# Designing a minibinder against a bacterial C_GCAxxG_C_C family protein

The target was a bacterial C_GCAxxG_C_C family protein.

Target sequence: MSRSQNVIANFNNGLNCCQCVLLAFSEELGLDKKAAIKIALGFGGGMCHGEVCGAVTGAVMVLSLKYGNSILDDIESKEKVYEMVREFKEKFTEINDSIICRDLLGIDLIKKENRIMAREKGLFKKCPKFVEDSIDVLETML

Starting binder sequence: NPPPIPEVLEAFSVEELQEELERLQNGEYDEEYNMYYSEESHRIGIEQLERAIDEKLYGKPPQ

Predicted starting complex, target first:
Amino acid sequence: MSRSQNVIANFNNGLNCCQCVLLAFSEELGLDKKAAIKIALGFGGGMCHGEVCGAVTGAVMVLSLKYGNSILDDIESKEKVYEMVREFKEKFTEINDSIICRDLLGIDLIKKENRIMAREKGLFKKCPKFVEDSIDVLETML
Amino acid sequence: NPPPIPEVLEAFSVEELQEELERLQNGEYDEEYNMYYSEESHRIGIEQLERAIDEKLYGKPPQ
């Protein structure tokens, strides 16, 4: 199954952007699928209100899993992860002009009526592309 | 050819998938929870669950 086909299928099963990005890498990085679903849940819709895009926060989690560790005083690991996050954000922004969900969709998602309008206008159909862009950028960095 | 079944569904038991299918068929979804969700994605999601359940119970279909 292609990465794009898997992303669309996950969205059709009700997964959000963050869950989709994290699931693309989580198992090979040692995080089981159910745990990935749970930890990424709250990041959908730009942390529920159009803030940082779930495709971006999902990528940050992937970078943390790949390059982070659980050693309490490992400054080198922390610095590596922060550098990778900055690089990811720059690359994603070069493609999409922003990392903020409301900028990416062109509508303020804090207001409920705007979220309803965004759905009615099909604006959330853009989300699979943002997820694919996130995965593509990650693949150049991992 | 039908779309591939989401790999994430492999992590769930038949019982868990059947419970989710029942919730979706009873209309237990909310557009506030599922930004991407539409009438079409709802239908496709149900089909994906049904296929995943069938594969777990009876194996992959031939051909």
């Amino acid at each position: 199954m292609s990465r794009s086909q898997n992303v669309i299928a996950n969205f059709n099963n009700g997964l959000n952007c963050c869950q989709c990005v994290l699931l693309a890498f989580s198992e090979e990085l040692g995080l089981d699928k159910k745990a990935a679903i749970k930890i990424a849940l709250g990041f959908g819709g730009g942390m529920c209100h159009g803030e940082v895009c779930g495709a971006v926060t999902g990528a940050v989690m992937v970078l943390s899993l790949k390059y982070g560790n659980s050693i309490l005083d490992d400054i080198e690991s922390k610095e590596k992860v922060y550098e990778m996050v900055r690089e990811f954000k720059e690359k994603f922004t070069e493609i999409n002009d922003s990392i903020i969900c409301r900028d990416l969709l062109g509508i303020d998602l804090i207001k409920k009526e705007n979220r309803i309008m965004a759905r009615e206008k099909g604006l959330f159909k853009k989300c699979p592309k943002f997820v694919e862009d996130s995965i593509d950028v990650l693949e150049t960095m991992l | 050819n039908p779309p591939p079944i989401p790999e994430v569904l492999e992590a769930f038991s038949v019982e868990e998938l059947q419970e989710e299918l029942e919730r979706l068929q009873n209309g237990e979804y909310d557009e506030e929870y599922n930004m991407y969700y539409s009438e079409e994605s709802h239908r496709i999601g149900i089909e994906q669950l049904e296929r995943a359940i069938d594969e777990k119970l009876y194996g992959k279909p031939p051909q």

All structures and binding outcomes described here were predicted by computer, and none was measured.

## Step 1: M35K

The first substitution, M35K, put a lysine in the binder's central loop, where methionine had rested against target F124. The variant was predicted to bind far worse, so the starting sequence remained the working design. It could not be placed reliably on the target. A plausible reason was that a positive charge suited neither the aromatic ring of F124 nor the basic target residues nearby.

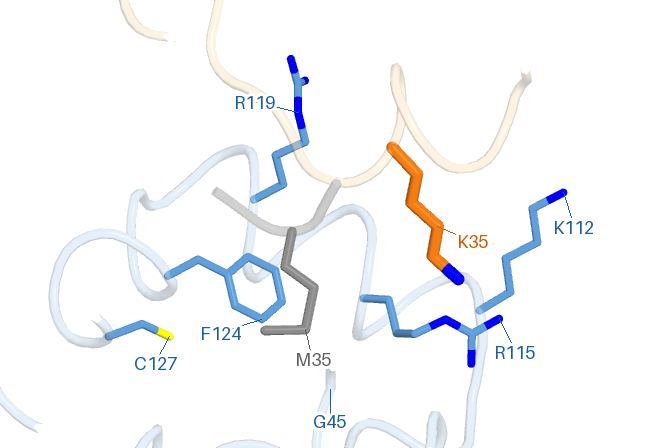
M35K laid onto the earlier design's pose near target R115, R119 and F124, with the old side chain gray, the new one orange and target residues blue. The close-ups each come from a single predicted structure, whose polar contacts are dashed; a bond that most other predictions lack is treated as absent in the text.

## Step 2: E16W/E31D

E16W/E31D altered the binder's side of two salt bridges: E16 in helix 2 had paired with target K34, and loop residue E31 with target R119. The combination was computed to be unfavorable and was dropped. No dependable binding arrangement emerged. Tryptophan could not supply the charge of E16, and aspartate had less reach than E31, so either change might have been responsible.

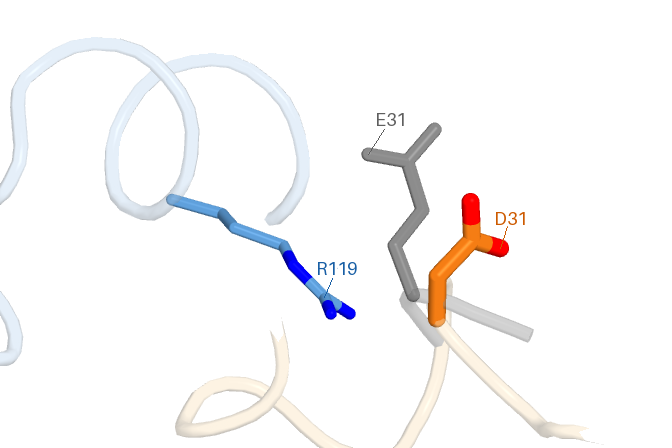
Binder substitution E31D beside target R119.

## Step 3: Y29D/E31N

Both substitutions in Y29D/E31N fell in the central loop. Y29 had made no lasting contact with the target, while E31 had lain against target R119 in a salt bridge. This variant was expected to be a much stronger binder and became the working design.

N31 formed a backbone hydrogen bond with R119, which also gained a salt bridge from binder D30 and packing from binder Y37. D29 found no steady partner, and binder P4 left target M1. The loop seemed to have settled more fully around the arginine, although neither substitution could be credited alone.

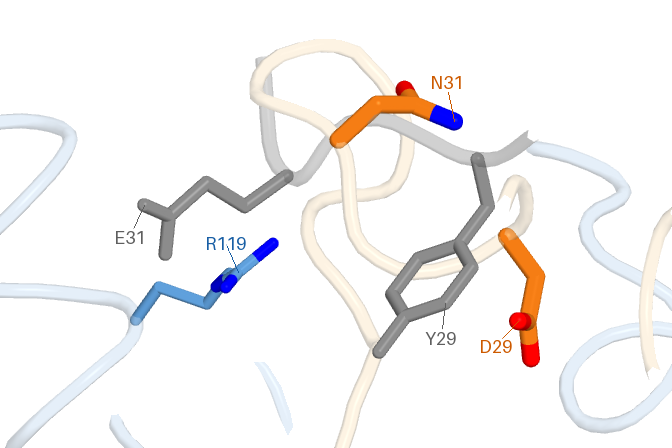
Binder substitutions Y29D/E31N with target R119.

## Step 4: A11R

In helix 1, A11R replaced a small alanine that had sat against target K33. The result was a far poorer predicted binder, and alanine was retained. The modelled complex was too uncertain for its contacts to be read, but a long, positive side chain probably fitted badly beside target K33 and K34, through crowding, repulsion or both.

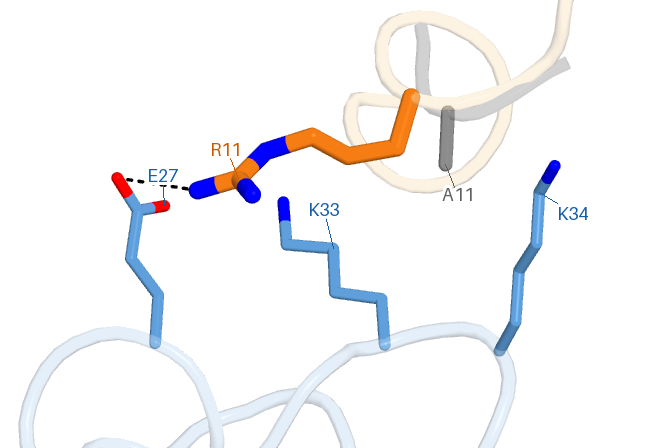
Binder substitution A11R near target E27, K33 and K34.

## Step 5: Q25E/M35Y

Q25E/M35Y changed a helix 2 glutamine with no regular target partner and the loop methionine, which by then touched target G45 and F124. Predicted binding was essentially unchanged, and the working design stayed as it was. E25 likewise lacked a partner, while Y35 kept the methionine's contacts and added target R115. Binder P4 also returned to target M1. Position 35 apparently tolerated an uncharged aromatic ring, but the extra contacts brought no evident benefit.

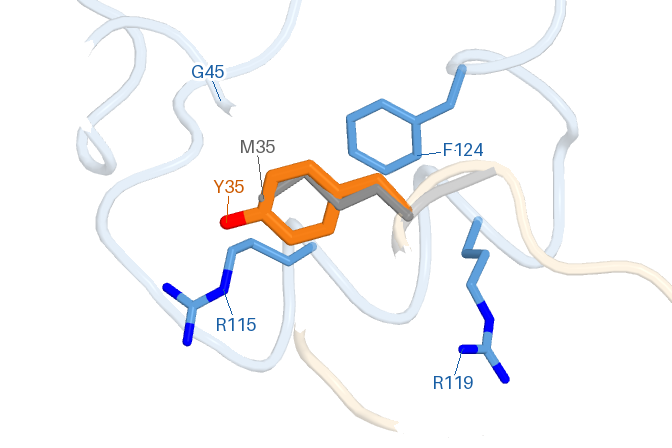
Binder substitution M35Y among target G45, R115, R119 and F124.

## Step 6: E7S/L49I

E7S/L49I involved helices 1 and 3. E7 had leaned on target N6 and made backbone hydrogen bonds with N6 and K33, whereas L49 had only grazed target N13. The pair was predicted to bind better and was carried forward.

S7 preserved the backbone bonds and added a hydrogen bond to N6, plausibly because its short polar side chain suited the nearby amide. I49 still hardly reached N13. Elsewhere, binder G45 gained a backbone hydrogen bond with N13 and P4 met target M1, while Q48 stopped packing against target A9. The gain could have come from either substitution.

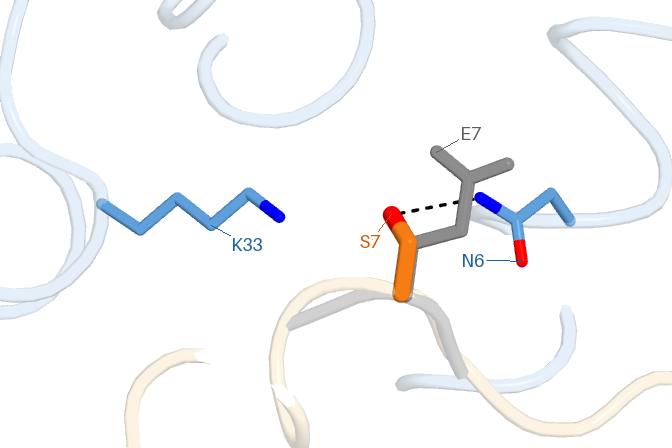
Binder substitution E7S with target N6 and K33.

## Step 7: E32N/M35R

In the central loop, E32N/M35R removed a glutamate paired with target K112 and the methionine lying against target G45 and F124. These substitutions were computed to be strongly unfavorable and were discarded. The variant had no trustworthy placement. Losing the salt bridge may have contributed, but the resemblance to M35K suggested that positive charge at position 35 was again a problem.

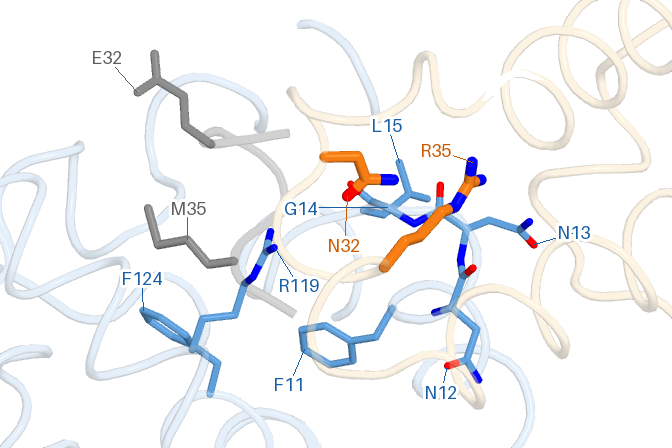
E32N/M35R laid onto the earlier design's pose, with target residues including F11, N12, R119 and F124.

## Step 8: S41Y

S41Y introduced a large ring into helix 3, where serine had nestled against target N12. The variant was expected to be a much weaker binder, so serine stayed.

Y41 touched target F11 as well as N12. Meanwhile, binder Y36 lost its packing against target K125 and P128 and its backbone hydrogen bond with K125, meeting target N16 and C127 instead. The new ring had probably pushed Y36 out of its seat, gaining a contact at a neighbor's expense.

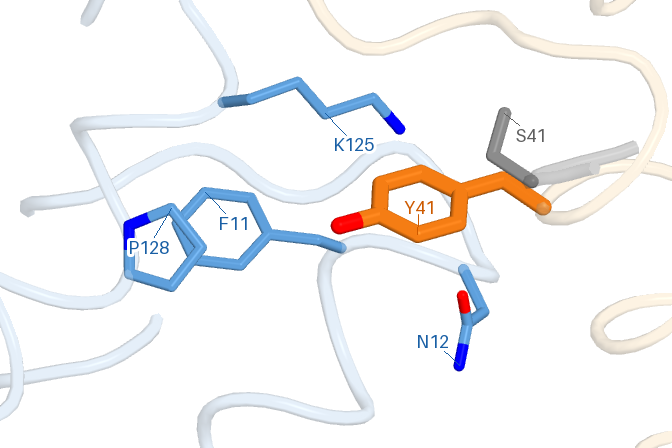
Binder substitution S41Y near target F11, N12, K125 and P128.

## Step 9: V8H/Q48Y

V8H/Q48Y affected two kinds of contact. V8 in helix 1 had packed against the hydrophobic target residues L23 and I37, and Q48 in helix 3 had hydrogen-bonded to target N13 and the backbone of A9. Predicted to bind far worse, the variant was set aside.

H8 retained the valine's partners and reached target L15, but brought polar atoms into a greasy patch. Y48 rested on A9 without the glutamine's hydrogen bonds. Bonds from binder S7 to target N6 and from binder N34 to target R119 also disappeared. Either substitution could have explained the decline.

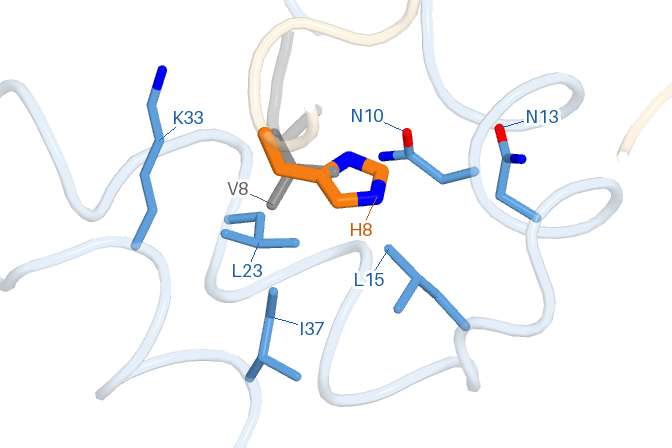
Binder substitution V8H among target residues including L15, L23 and I37.

## Step 10: P4E/Y37D

P4E/Y37D made two loop residues acidic: P4, which had touched target M1, and Y37, which had lain against target R119. This produced a much poorer predicted binder, and neither change was kept.

E4 still contacted M1, D37 formed a salt bridge with R119, and binder E32 gained one with target R115. However, binder Y36 and S38 lost their hydrogen bonds with target K125, and S7 lost one with target N6. The new charge pairs apparently could not make up for the disturbance elsewhere.

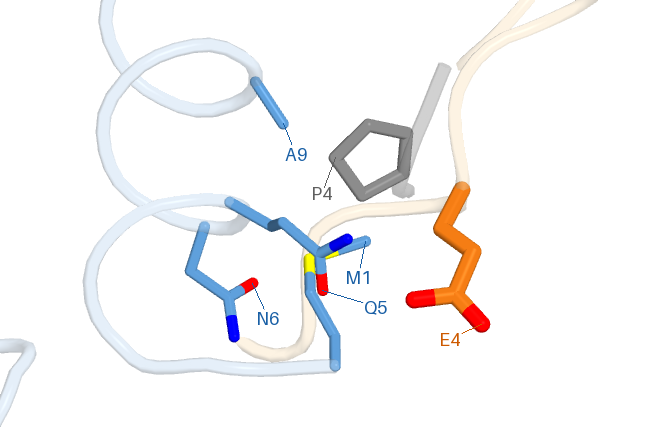
Binder substitution P4E near target M1, Q5, N6 and A9.

## Step 11: S7D/I44R

S7D/I44R replaced the serine bonded to target N6 and K33, along with a helix 3 isoleucine resting on target N12. The pair was computed to be roughly neutral and was not adopted. D7 reproduced the serine's hydrogen bonds, R44 still lay against N12, and binder Q48 gained a hydrogen bond to N12 and packing against target A9. Another short polar residue thus seemed acceptable at position 7, and the arginine's hydrocarbon stem may have stood in for isoleucine.

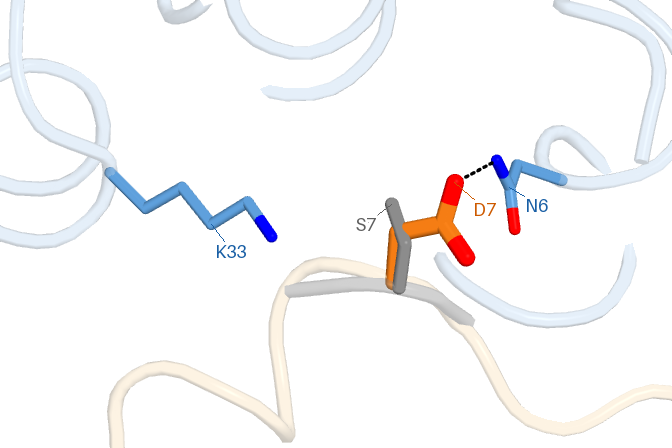
Binder substitution S7D beside target N6 and K33.

## Step 12: Y36M

Y36M exchanged the loop tyrosine that had packed against target F11, K125 and P128 and made a backbone hydrogen bond with K125. The methionine variant was predicted to bind worse, and the working design kept Y36.

M36 touched the same residues plus target F124, but the backbone bond was gone, as were the bonds from binder S38 to K125 and from binder G45 to target N13. The rigid ring probably positioned the loop for hydrogen bonding in a way that a flexible chain could not.

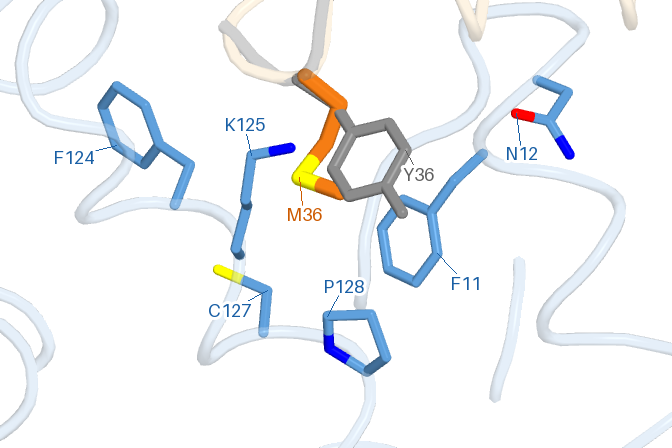
Binder substitution Y36M with target residues including F11, F124, K125 and P128.

## Step 13: A11E/S38T

A11E/S38T changed the alanine against target K33 and a loop serine hydrogen-bonded to target K125. Together they were computed to be unfavorable, and both were rejected.

E11 contacted target K33 and K34 and made a backbone hydrogen bond with K34, but its charge came close to the equally negative target D32. Binder S7 lost its bonds to target N6 and K33, and T38 only brushed K125. Repulsion at helix 1 and a loosened loop were both possible causes.

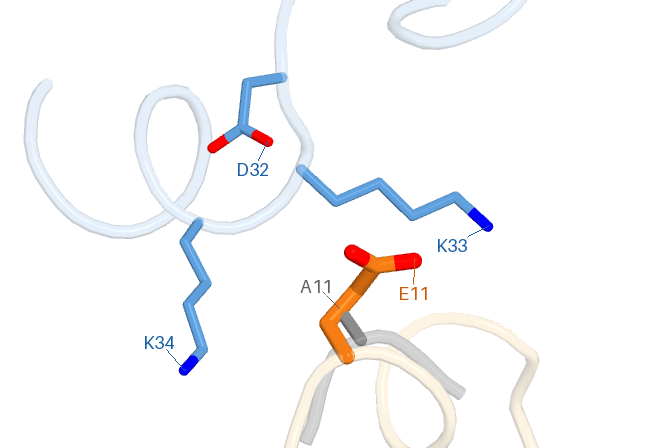
Binder substitution A11E beside target D32, K33 and K34.

## Step 14: F12L/M35L

F12L/M35L placed leucine at two hydrophobic positions. F12, just after helix 1, had covered target K34 and I37, and M35 had touched target G45 and F124. The variant was expected to be a far weaker binder and went no further.

L12 made no persistent contact, whereas L35 kept F124 and traded target G45 for R115. Binder L9 reached target N13, but S7 lost its hydrogen bonds. This pattern pointed toward the missing phenylalanine ring as a support for helix 1, though F12L was not tested alone.

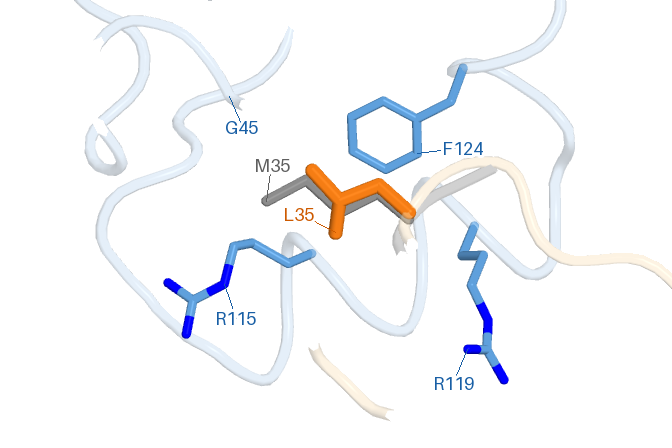
Binder substitution M35L among target G45, R115, R119 and F124.

## Step 15: I5V

I5V trimmed one carbon from a residue in the N-terminal loop that had made only glancing contact with target N6. The variant was a better predicted binder and became the working design. V5 was just as marginal to N6, and the only new contact lay elsewhere, between binder I49 and target N13. A subtle shift in the binder's seating was possible, but the contacts at position 5 did not explain the gain.

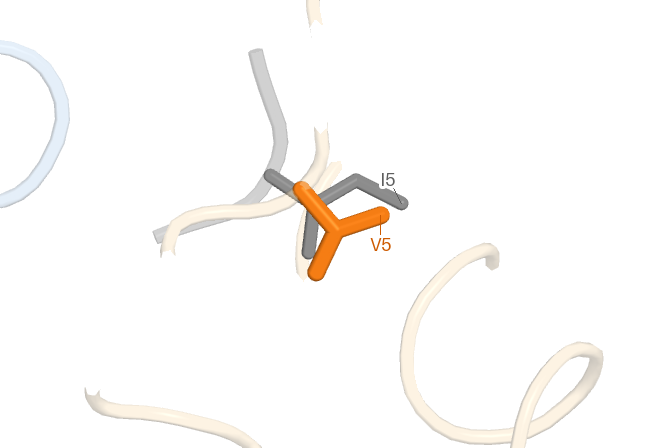
Binder substitution I5V, with no target residue near enough to be drawn.

## Step 16: S7Q

S7Q lengthened the helix 1 residue that had hydrogen-bonded to target N6, in addition to making backbone bonds with N6 and K33. Glutamine was computed to be unfavorable, so serine remained.

Q7 kept only the backbone bond with K33, while binder M35 picked up target G45. Serine and aspartate had both made the additional bond to N6, and glutamate and glutamine had not, which suggested that length mattered more than charge here.

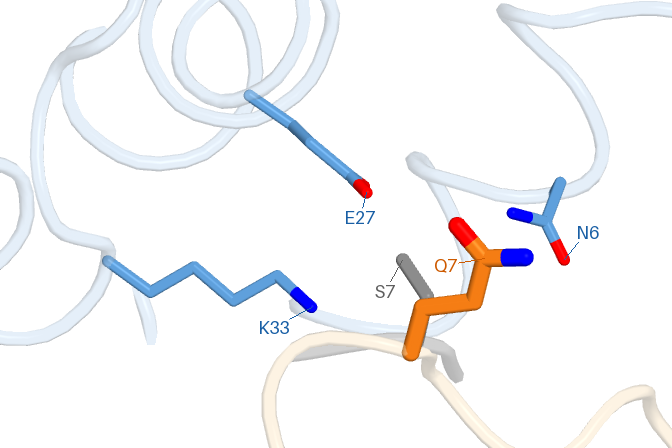
Binder substitution S7Q near target N6, E27 and K33.

## Step 17: E10N/A11E

E10N/A11E altered neighbors in helix 1 that had both engaged target K33, E10 through a salt bridge and A11 through packing. The variant was predicted to bind worse and was not retained.

N10 had no stable partner. As in step 13, E11 added contacts with target K34 but approached target D32, and binder S7 lost its hydrogen bonds. The recurrence implicated glutamate at position 11, although the missing salt bridge may also have mattered.

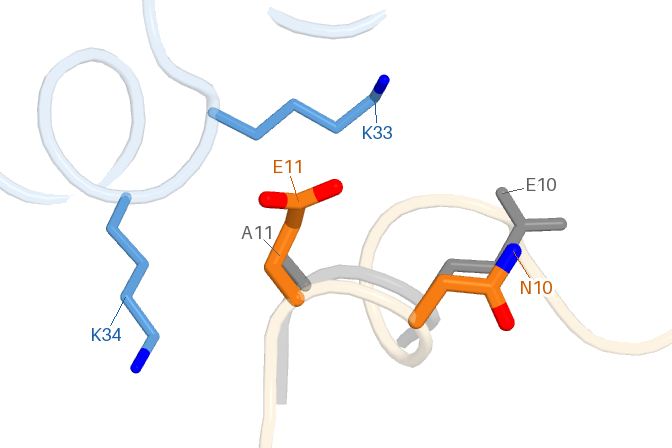
Binder substitutions E10N/A11E with target K33 and K34.

## Step 18: S41T/I49L

In helix 3, S41T/I49L added a methyl group to the serine against target N12 and restored leucine where isoleucine had packed against target N13. The outcome was a poorer predicted binder, leaving the working design unchanged.

T41 and L49 scarcely reached those partners. Hydrogen bonds were also lost from binder Y36, G45 and Q48 to target K125, N13 and A9, respectively. Even these conservative changes in shape seemed to unsettle helix 3, though their separate effects were unknown.

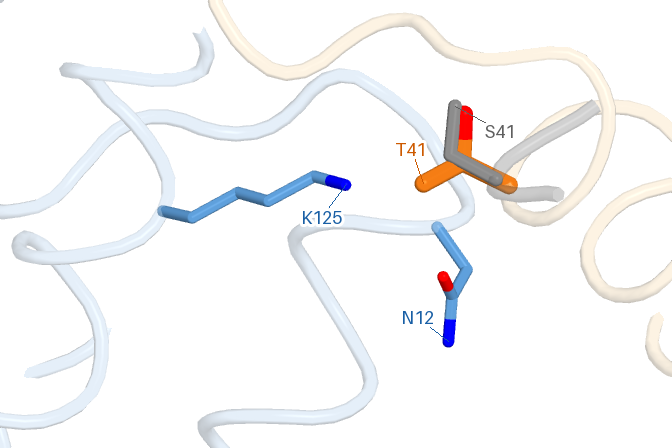
Binder substitution S41T near target N12 and K125.

## The final design and what the target wants

The best design was the one from step 15, carrying I5V/E7S/Y29D/E31N/L49I. It was expected to be a much stronger binder than the starting sequence, and its interface was predicted with confidence.

Final binder sequence: NPPPVPSVLEAFSVEELQEELERLQNGEDDNEYNMYYSEESHRIGIEQIERAIDEKLYGKPPQ

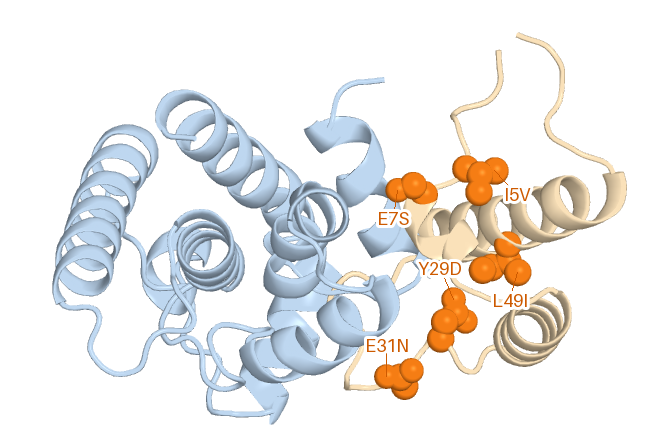
The whole final complex, with the target pale blue, the binder pale orange and the side chains that differ from the start shown as orange spheres.

Around helix 1, the predictions favored a short polar residue at binder position 7 for target N6, hydrophobic V8 against target L23 and I37, and aromatic F12 over target K34 and I37. Acidic E10 and E16 paired with target K33 and K34, while position 11 fared best as a small alanine. Valine was preferred to isoleucine at position 5, for no clear structural reason.

In the central loop, they favored D29 and N31 together, with binder D30, N31, N34 and Y37 gathered around target R119, and E32 paired with target K112. Position 35 suited an uncharged methionine or tyrosine against target F124. Y36 belonged against target F11, K125 and P128, with S38 bonded to K125. In helix 3, the preferred arrangement had a small S41 against target N12, the amide of Q48 bonded to target A9 and N13, and I49 beside N13, while position 44 appeared more tolerant.

The predictions argued against positive charge at position 35, long charged residues at 11, added bulk at 41 and the removal of rings at 36 and probably 12. Extra contacts were a poor guide on their own: variants that gained them while losing hydrogen bonds to target N6 or K125 were consistently predicted to bind worse.